# Recognition of an oxidoreductase at a strand and its neighboring helices

A protein that docks along a β-strand has two chemical problems to solve. Its backbone must pair with the strand, and its side chains must suit the surrounding surface, where greasy patches lie close to charged groups that are costly to remove from water. This site, on an SDR family NAD(P)-dependent oxidoreductase from Flavobacteriales, posed both problems to a 66-residue minibinder. Every structure and binding outcome described here was computed, not measured.

Target sequence: MEENTNNLFTNYEWENCIKVLNALKDDPFQNPDNNLFAGLITKIHKNAKKSNRNLSYSAKKQEDLHTSLTAVLANRAVEGTTTFAEKENRDEQQFTELNLPKNCYCCNKAYKLAHSFYTRFCPACAEENYEKRFQNINLKGRNVILTGGRVKVGFATALKLLRNNANVVLTTRFPALALEQFQQETDYGQWKENLIIYGLDLRNLNAISEFITFYKSKFDSLDILINNAAQTIKYTDEYYLPLIKSEEKLLK

Starting binder sequence: MKIYKMIYELEDEDGDEFDIIVIVRAKSEEEAEEMDEIFKYIFSNLFSKPPKVTSLNFSFLSEFLS

The predicted pose of the binder on its target:
Amino acid sequence: MEENTNNLFTNYEWENCIKVLNALKDDPFQNPDNNLFAGLITKIHKNAKKSNRNLSYSAKKQEDLHTSLTAVLANRAVEGTTTFAEKENRDEQQFTELNLPKNCYCCNKAYKLAHSFYTRFCPACAEENYEKRFQNINLKGRNVILTGGRVKVGFATALKLLRNNANVVLTTRFPALALEQFQQETDYGQWKENLIIYGLDLRNLNAISEFITFYKSKFDSLDILINNAAQTIKYTDEYYLPLIKSEEKLLK
Amino acid sequence: MKIYKMIYELEDEDGDEFDIIVIVRAKSEEEAEEMDEIFKYIFSNLFSKPPKVTSLNFSFLSEFLS
Repeated sequence: MEENTNNLFTNYEWENCIKVLNALKDDPFQNPDNNLFAGLITKIHKNAKKSNRNLSYSAKKQEDLHTSLTAVLANRAVEGTTTFAEKENRDEQQFTELNLPKNCYCCNKAYKLAHSFYTRFCPACAEENYEKRFQNINLKGRNVILTGGRVKVGFATALKLLRNNANVVLTTRFPALALEQFQQETDYGQWKENLIIYGLDLRNLNAISEFITFYKSKFDSLDILINNAAQTIKYTDEYYLPLIKSEEKLLK
Repeated sequence: MKIYKMIYELEDEDGDEFDIIVIVRAKSEEEAEEMDEIFKYIFSNLFSKPPKVTSLNFSFLSEFLS
């Protein structure tokens, strides 16, 4: 519990600020100068996000982070198999006690028991979501176009659709990298015939026209269109350089 | 057949907000609601550290295709 030692404001000012923020949290436009207020909130949020990447953590916070990362790494090795339904039937979910309480990513309630897979959810939300990961849905005969701007979300979405028998056409700027990712799945052979990876830059209108012609040559209908093209402007060129180099290496 | 548009507002672990838009063909609103439930599971529960789902929007686009 840190007192305000930097003399930026008094405790009285802090308490009044919090009172105002609580009054506005559900109806933020009820303020006398929203351009000023919204601008300050936006700046504070962006600066806090930047600072969190560079923060020095207490030993307890670092220990809890290490525990969470170790669980994620161990679970990624298990996720690479076709046995998630089999794992649900055999293994108990496990919890590790944290040194510091965290707020649940799903329900925002405080918790100190970290689930072995959903380390950012409270035990109740973690258990519910863990069981739902193995839910089967039948998408046989459904044709899907999935645009893949955010690789992690696009890859996981495609896997779920494929494992439920959908036909998936995934568009991506990096088709060789995408193929490499899908080929690492142990069940790739079970759904590879339902997957088409199409190299496409959505900013190129002529390429889009060619893609539409290609799609119509393969399929008579479109049942689901998923636009997962997050803005890539949020990432620097340094983020994309390793992806471009890896794609070039895989292209012969 | 009708066209339904679903907008899923998500937040990644860095706090960056983004949308995923899903457009489906469905015979009825009931079928579209079934698809909405499927995508809610897909987007909110994909990863051990999933993007936070801050809002899920389900909207009916006008009928087109007679």

In the starting model, binder residues Ile21, Ile23 and Arg25, on strand 2, formed backbone hydrogen bonds with target Asn227, Leu225 and Asp223. The binder's first helix lay against target Ile137, Thr157, Lys160 and Ile224, and the following loop reached target Val153 and Tyr105. Each candidate was made from, and compared with, the current lead, initially the starting design. Throughout, residues numbered above 66 belong to the target and the rest to the binder.

## I21N/P50Y

The I21N/P50Y candidate ranked worse than the starting design. Asn21 preserved the backbone bond to target Asn227. In the binder's loop, however, Pro50 had rested against target Tyr105 and Phe121 and hydrogen-bonded to Tyr105 through its backbone, whereas Tyr50 only grazed Tyr105. The binder shifted, and its Asp12 lost a salt bridge to target Arg150. A compact proline may suit this aromatic patch better, although the substitutions were not separated.

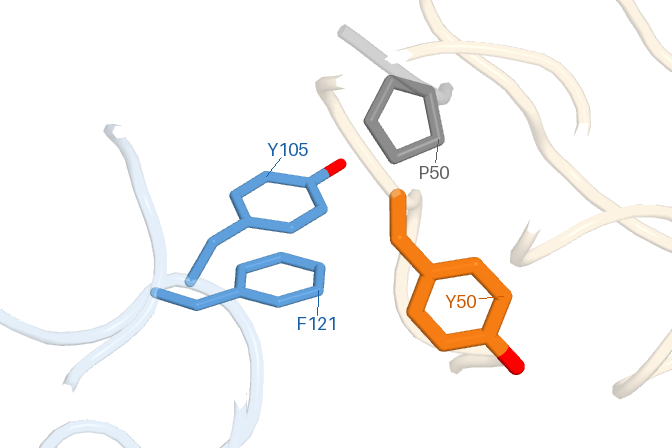
P50Y near target Tyr105 and Phe121, with the old side chain gray, the new one orange and target residues blue. Each close-up shows one of several predicted models, with close polar atoms joined by dashes; the text goes by what most predictions agree on, which may be fewer bonds.

## I21S/V22A

Predicted affinity decreased with I21S/V22A. On strand 2, Ser21 kept the backbone pairing and added a hydrogen bond to target Asp237, but Ala22 scarcely reached Ile226, against which valine had packed. Binder Asp12 and Phe18 also lost Arg150. The new polar bond may have been poor compensation for reduced hydrophobic cover.

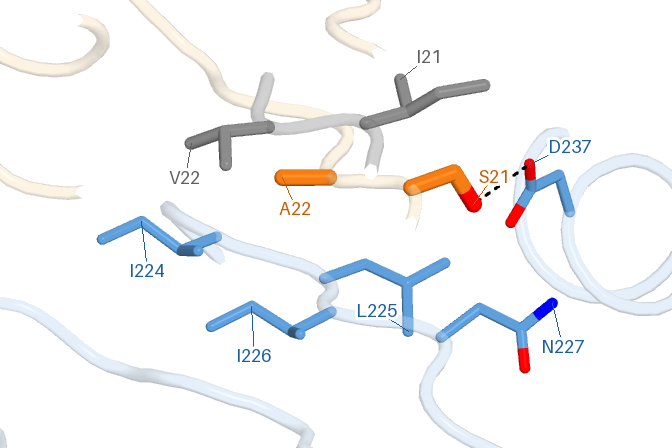
I21S/V22A beside target Ile224 through Asn227 and Asp237.

## K52L

K52L left the ranking essentially unchanged and was not retained. Lys52, on strand 3, had packed against target Tyr105 and bonded to it through the backbone. Leucine kept only the packing, suggesting that neither the charge nor that bond was critical.

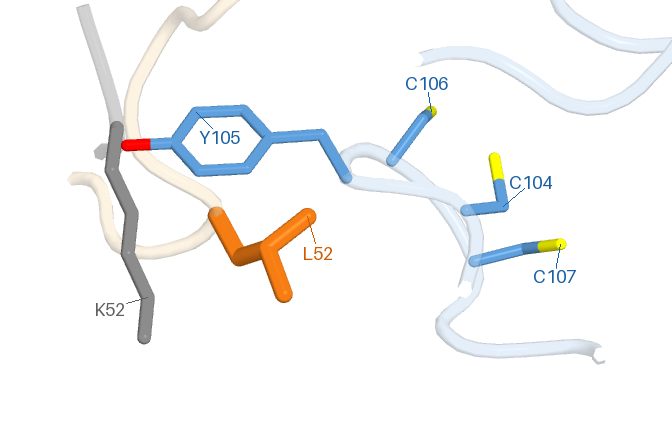
K52L near target Tyr105, Cys104, Cys106 and Cys107, with the old binder laid onto the new pose.

## I20Y

The predicted effect of I20Y was negative. Ile20, on strand 2, had made only glancing contacts. Tyrosine packed against target Val153, Ile226 and Asn228 and hydrogen-bonded to Asn228 and the Gly154 backbone. Yet the binder moved, and Asp12 and Phe18 left Arg150. The larger ring probably gained its contacts at the expense of the overall fit.

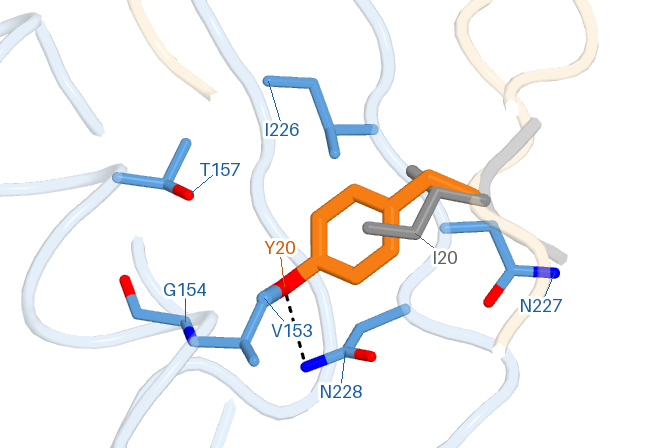
I20Y among target Val153, Gly154, Ile226 and Asn228.

## M35R/I42E

M35R/I42E ranked far worse. Both positions lay on the binder's first helix, where Met35 had covered target Ile224 and Ile42 had met Thr157 and Lys160. The candidate could not be placed on the target with confidence, so its contacts were unknown. Putting charges on a largely nonpolar face plausibly made that face too costly to bury.

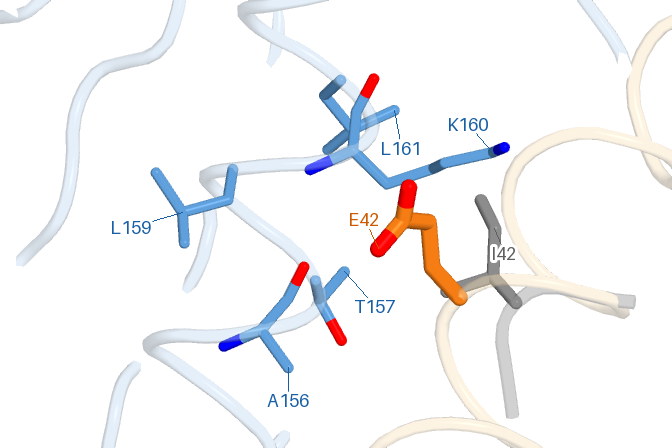
I42E near target Thr157, Lys160 and Leu161, with the variant laid onto the earlier design's pose.

## E17Q/F39A

Predicted affinity fell sharply with E17Q/F39A. Position 17, on strand 2, had no persistent target contact as either residue. Phe39, on the helix, had covered target Ile224 and Ile226, and alanine reached neither. The binder settled differently and lost its Asp12 and Phe18 contacts with Arg150. Removal of the aromatic ring was the likelier cause, though it was not tested alone.

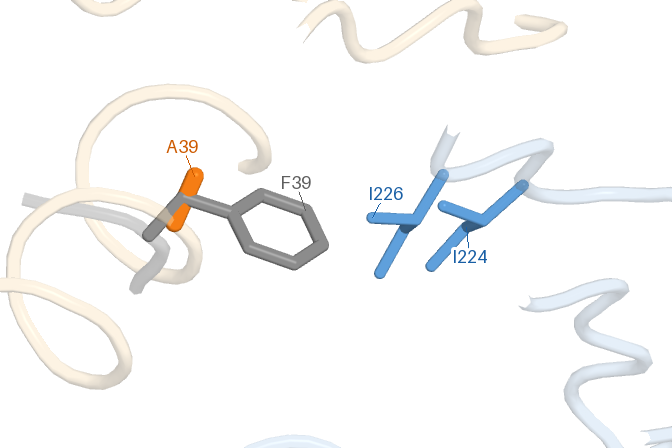
F39A opposite target Ile224 and Ile226.

## E13R

E13R had no appreciable predicted effect and was set aside. The loop residue Glu13 had formed a salt bridge with target Arg120, while arginine lay against Arg76, close to a like charge. Tolerance of this reversal suggested that the original ion pair contributed little, as is common where water competes for charged groups.

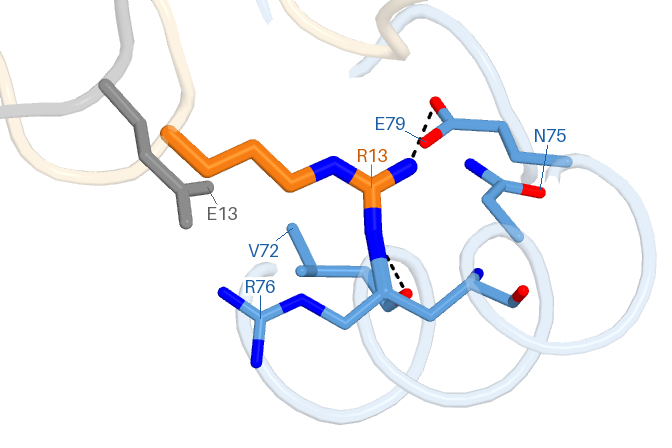
E13R near target Asn75, Arg76 and Glu79, with the old binder laid onto the new pose.

## D12N/V22I

The candidate carrying D12N/V22I ranked worse. On strand 1, Asn12 gave up the salt bridge to target Arg150 and found no lasting replacement. Ile22 still packed against Ile226, but the binder shifted and its helix contacts rearranged, with Met35 moving from Ile224 to Ile137. Either an unpartnered residue at 12 or extra bulk at 22 could have been responsible.

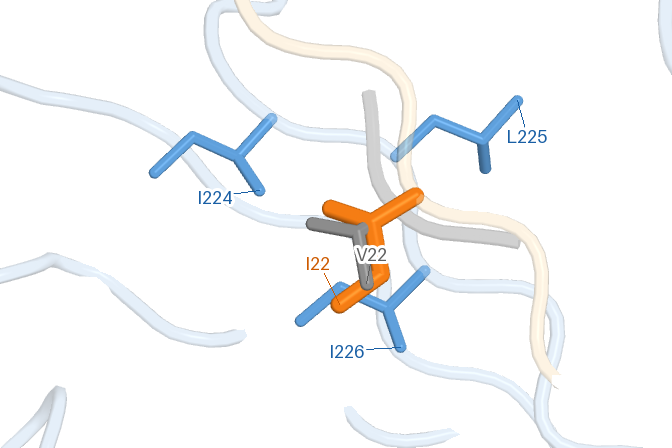
V22I beside target Ile224, Leu225 and Ile226, with the old binder laid onto the new pose.

## D12F

Predicted affinity increased with D12F, and this candidate became the current lead. Phenylalanine exchanged the Arg150 salt bridge for packing against target Val153. Binder Tyr41 gained contact with Ile137, while Phe18 lost Arg150 and Ile42 lost Thr157. Covering a nonpolar side chain was apparently worth more than the ion pair, so loss of that pair was an insufficient explanation for the earlier declines.

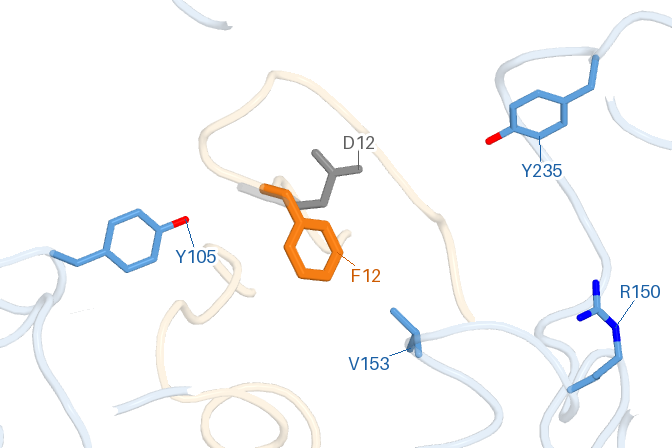
D12F among target Tyr105, Arg150, Val153 and Tyr235.

## F12W/I21N

F12W/I21N ranked level with the current lead, which stayed in place. Tryptophan only brushed target Tyr105 and Val153, where phenylalanine had packed against the valine, and Asn21 again maintained the backbone bond to Asn227. The larger ring brought no evident advantage, and the contacts did not explain why its looser fit went unpenalized.

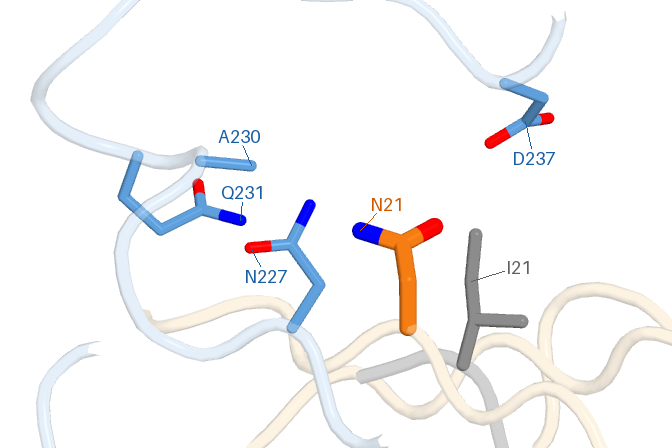
I21N near target Asn227, Ala230, Gln231 and Asp237.

## I42D/S48A

For I42D/S48A, the predicted effect was negative. Asp42 still lay against target Lys160, as isoleucine had, but formed no salt bridge. In the loop, Ala48 retained only a trace of serine's contact with Phe117. Binder Met35 lost Ile224, and Tyr41 lost Ile137 and its bond to the Lys132 backbone. A nearby lysine did not appear to make position 42 a good home for an acid, though S48A may have shared the blame.

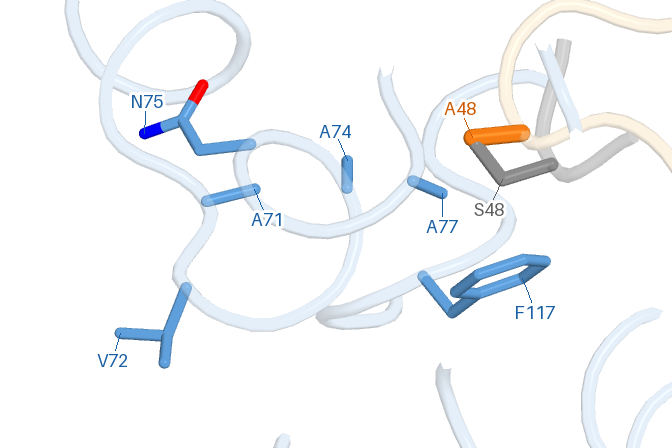
S48A near target Val72, Asn75 and Phe117.

## N45I/S48A

Predicted affinity also decreased with N45I/S48A. The loop residue Asn45 had made a backbone hydrogen bond with target Arg133, whereas isoleucine simply packed against it. Ala48 lost Phe117, the binder shifted, and Phe12 came away from Val153. Both small polar residues may have helped shape the loop, but neither was changed in isolation.

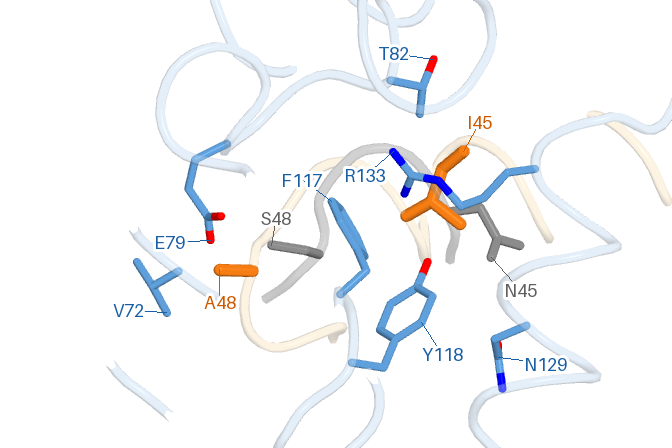
N45I/S48A near target Phe117, Tyr118, Asn129 and Arg133.

## E13D/I23V

The predicted effect of E13D/I23V was neutral, and neither substitution was kept. Asp13 preserved the salt bridge to target Arg120. Val23 held the backbone bond to Leu225, while its packing moved from that residue to Tyr240 and Ile244. These conservative changes seemed to trade one set of contacts for an equivalent one.

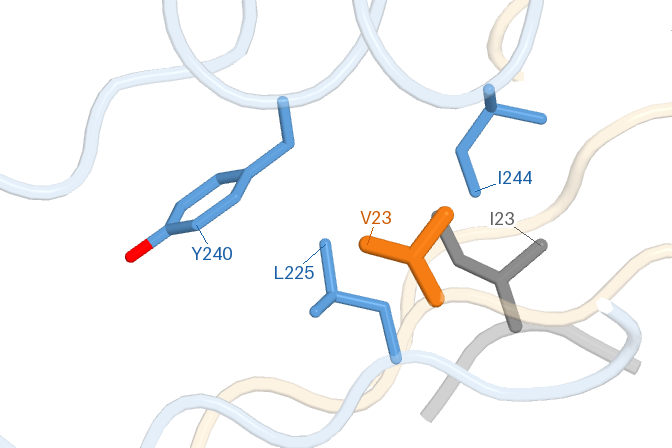
I23V near target Leu225, Tyr240 and Ile244.

## I21T/F64L

I21T/F64L ranked better and became the current lead, joining D12F. Thr21 made the same backbone bond to target Asn227 as isoleucine, and position 64, on strand 3, had no stable target contact before or after. The contacts therefore did not account for the gain. Threonine combines a polar group with the β-branching that favors strands, but an effect of Leu64 on the binder's fold was also possible.

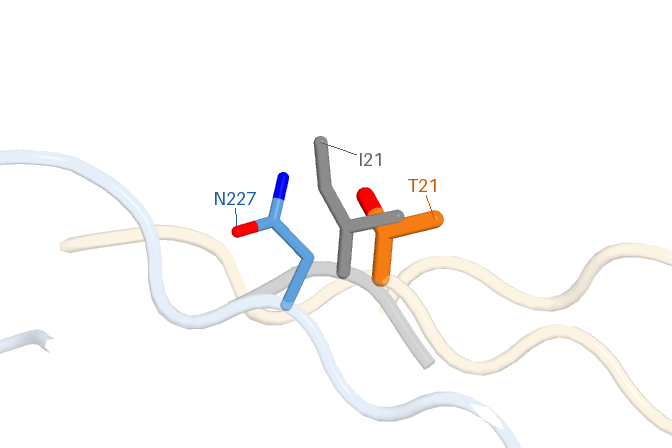
I21T beside target Asn227.

## F47E

F47E lowered predicted affinity. From the binder's loop, Phe47 had packed against target Glu79, Lys152, Val153 and Ala156. Glutamate replaced all of this with a salt bridge to Lys152. The ring probably served better because it could cover both nonpolar residues and the hydrocarbon stems of charged ones.

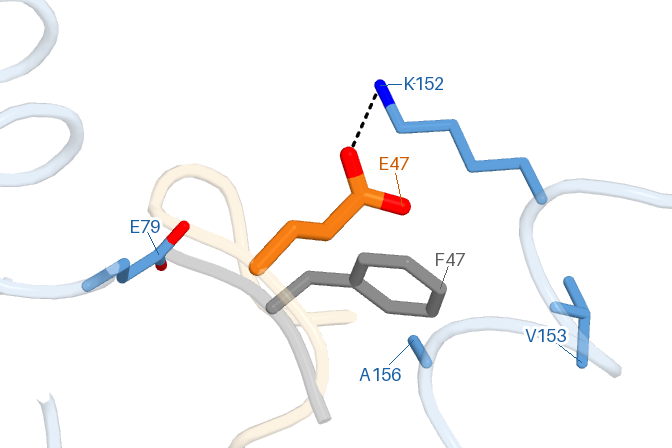
F47E among target Glu79, Lys152, Val153 and Ala156.

## I23Y/K49L

The predicted effect of I23Y/K49L was positive, and both substitutions entered the current lead. Tyr23 maintained the backbone bond and packing with target Leu225. The loop residue Lys49 had lacked a steady partner in the preceding lead, whereas leucine packed against Tyr105 and Arg120. Binder Asp16 gained a salt bridge to Arg150 and Phe18 returned to that arginine, although Val24 lost Ile224. Placing a neutral, nonpolar side chain beside Arg120 offered a plausible explanation, but Tyr23 may also have contributed.

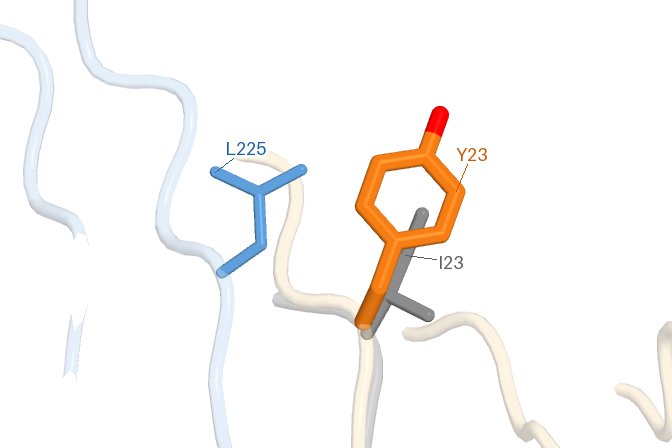
I23Y beside target Leu225.

## F47E with Tyr23 and Leu49 present

Introduced into the updated lead, F47E again ranked worse. Glutamate once more paired with target Lys152, sacrificing the ring's packing against Glu79, Lys152 and Ala156. Binder Tyr41 also lost its contact with Gln135 and its hydrogen bond to Lys160. The same result in a different background strengthened the inference that this patch preferred broad packing to an ion pair.

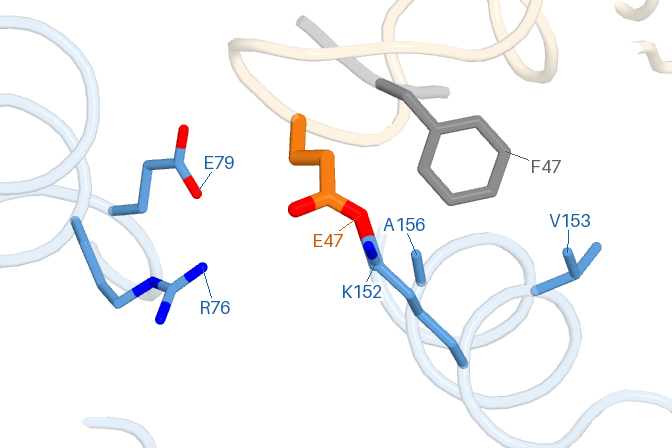
F47E near target Arg76, Glu79, Lys152, Val153 and Ala156.

## L10E

L10E caused a large decrease in predicted affinity. Leu10, on strand 1, had only skimmed target Val153, and glutamate made no sustained contact. The binder shifted, separating Phe12 from Val153, Glu13 from Tyr105 and Asp16 from Arg150. So marginal a direct contact could hardly explain the loss; leucine may instead have supported the part of the binder that presented these residues.

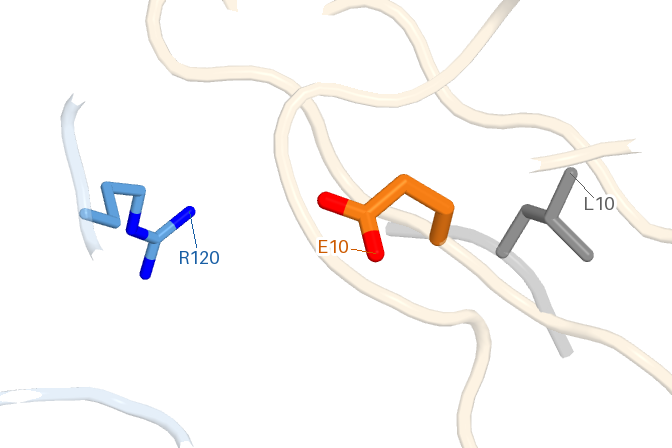
L10E with target Arg120, with the old binder laid onto the new pose.

## The resulting design

The best design overall carried D12F/I21T/I23Y/K49L/F64L. It ranked far better than the starting design, and its interface was predicted with confidence.

Final binder sequence: MKIYKMIYELEFEDGDEFDITVYVRAKSEEEAEEMDEIFKYIFSNLFSLPPKVTSLNFSFLSELLS

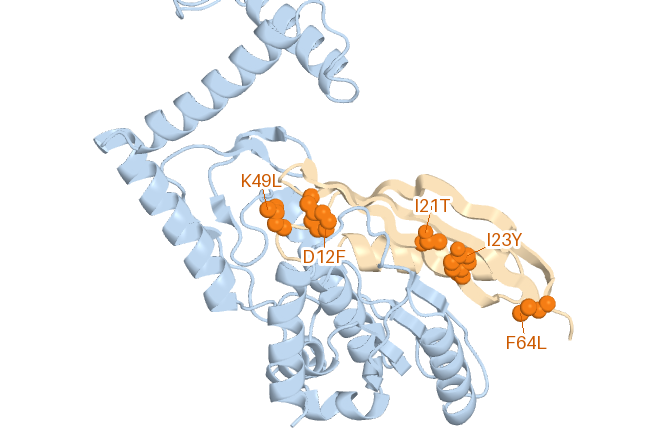
The whole final complex, with the target pale blue, the binder pale orange and side chains that differ from the start shown as orange spheres.

## What the target asks of a binder

The predictions favored a strand paired with target Asp223, Leu225 and Asn227 through the backbone at binder positions 25, 23 and 21. That pairing survived varied side chains, with Thr21 and Tyr23 in the best design. Between them, valine appeared well sized to meet target Ile226, since candidates with alanine or isoleucine at 22 ranked worse, each alongside another substitution.

Beside the strand, the models favored a nonpolar helix face, with binder Met35, Ile38, Phe39 and Ile42 covering target Ile224, Ile137, Ile226 and Lys160, and Tyr41 adding packing and hydrogen bonds at the edge. Phenylalanine was preferred to an acid at both 12, against target Val153, and 47, against Lys152 and Ala156. The favored loop also placed Ser48 on Phe117, Leu49 on Tyr105 and Arg120, and Pro50 on Phe121. Salt bridges from binder Asp16 to Arg150 and Glu31 to Arg142 accompanied this packing, while positions 13 and 52 tolerated changes of charge.

The predictions argued against charges on the helix's packing face or at position 10, removal of the ring at 39, and a bulky tyrosine at 20. They generally favored nonpolar contact that preserved the binder's placement over added polar bonds that came at its expense.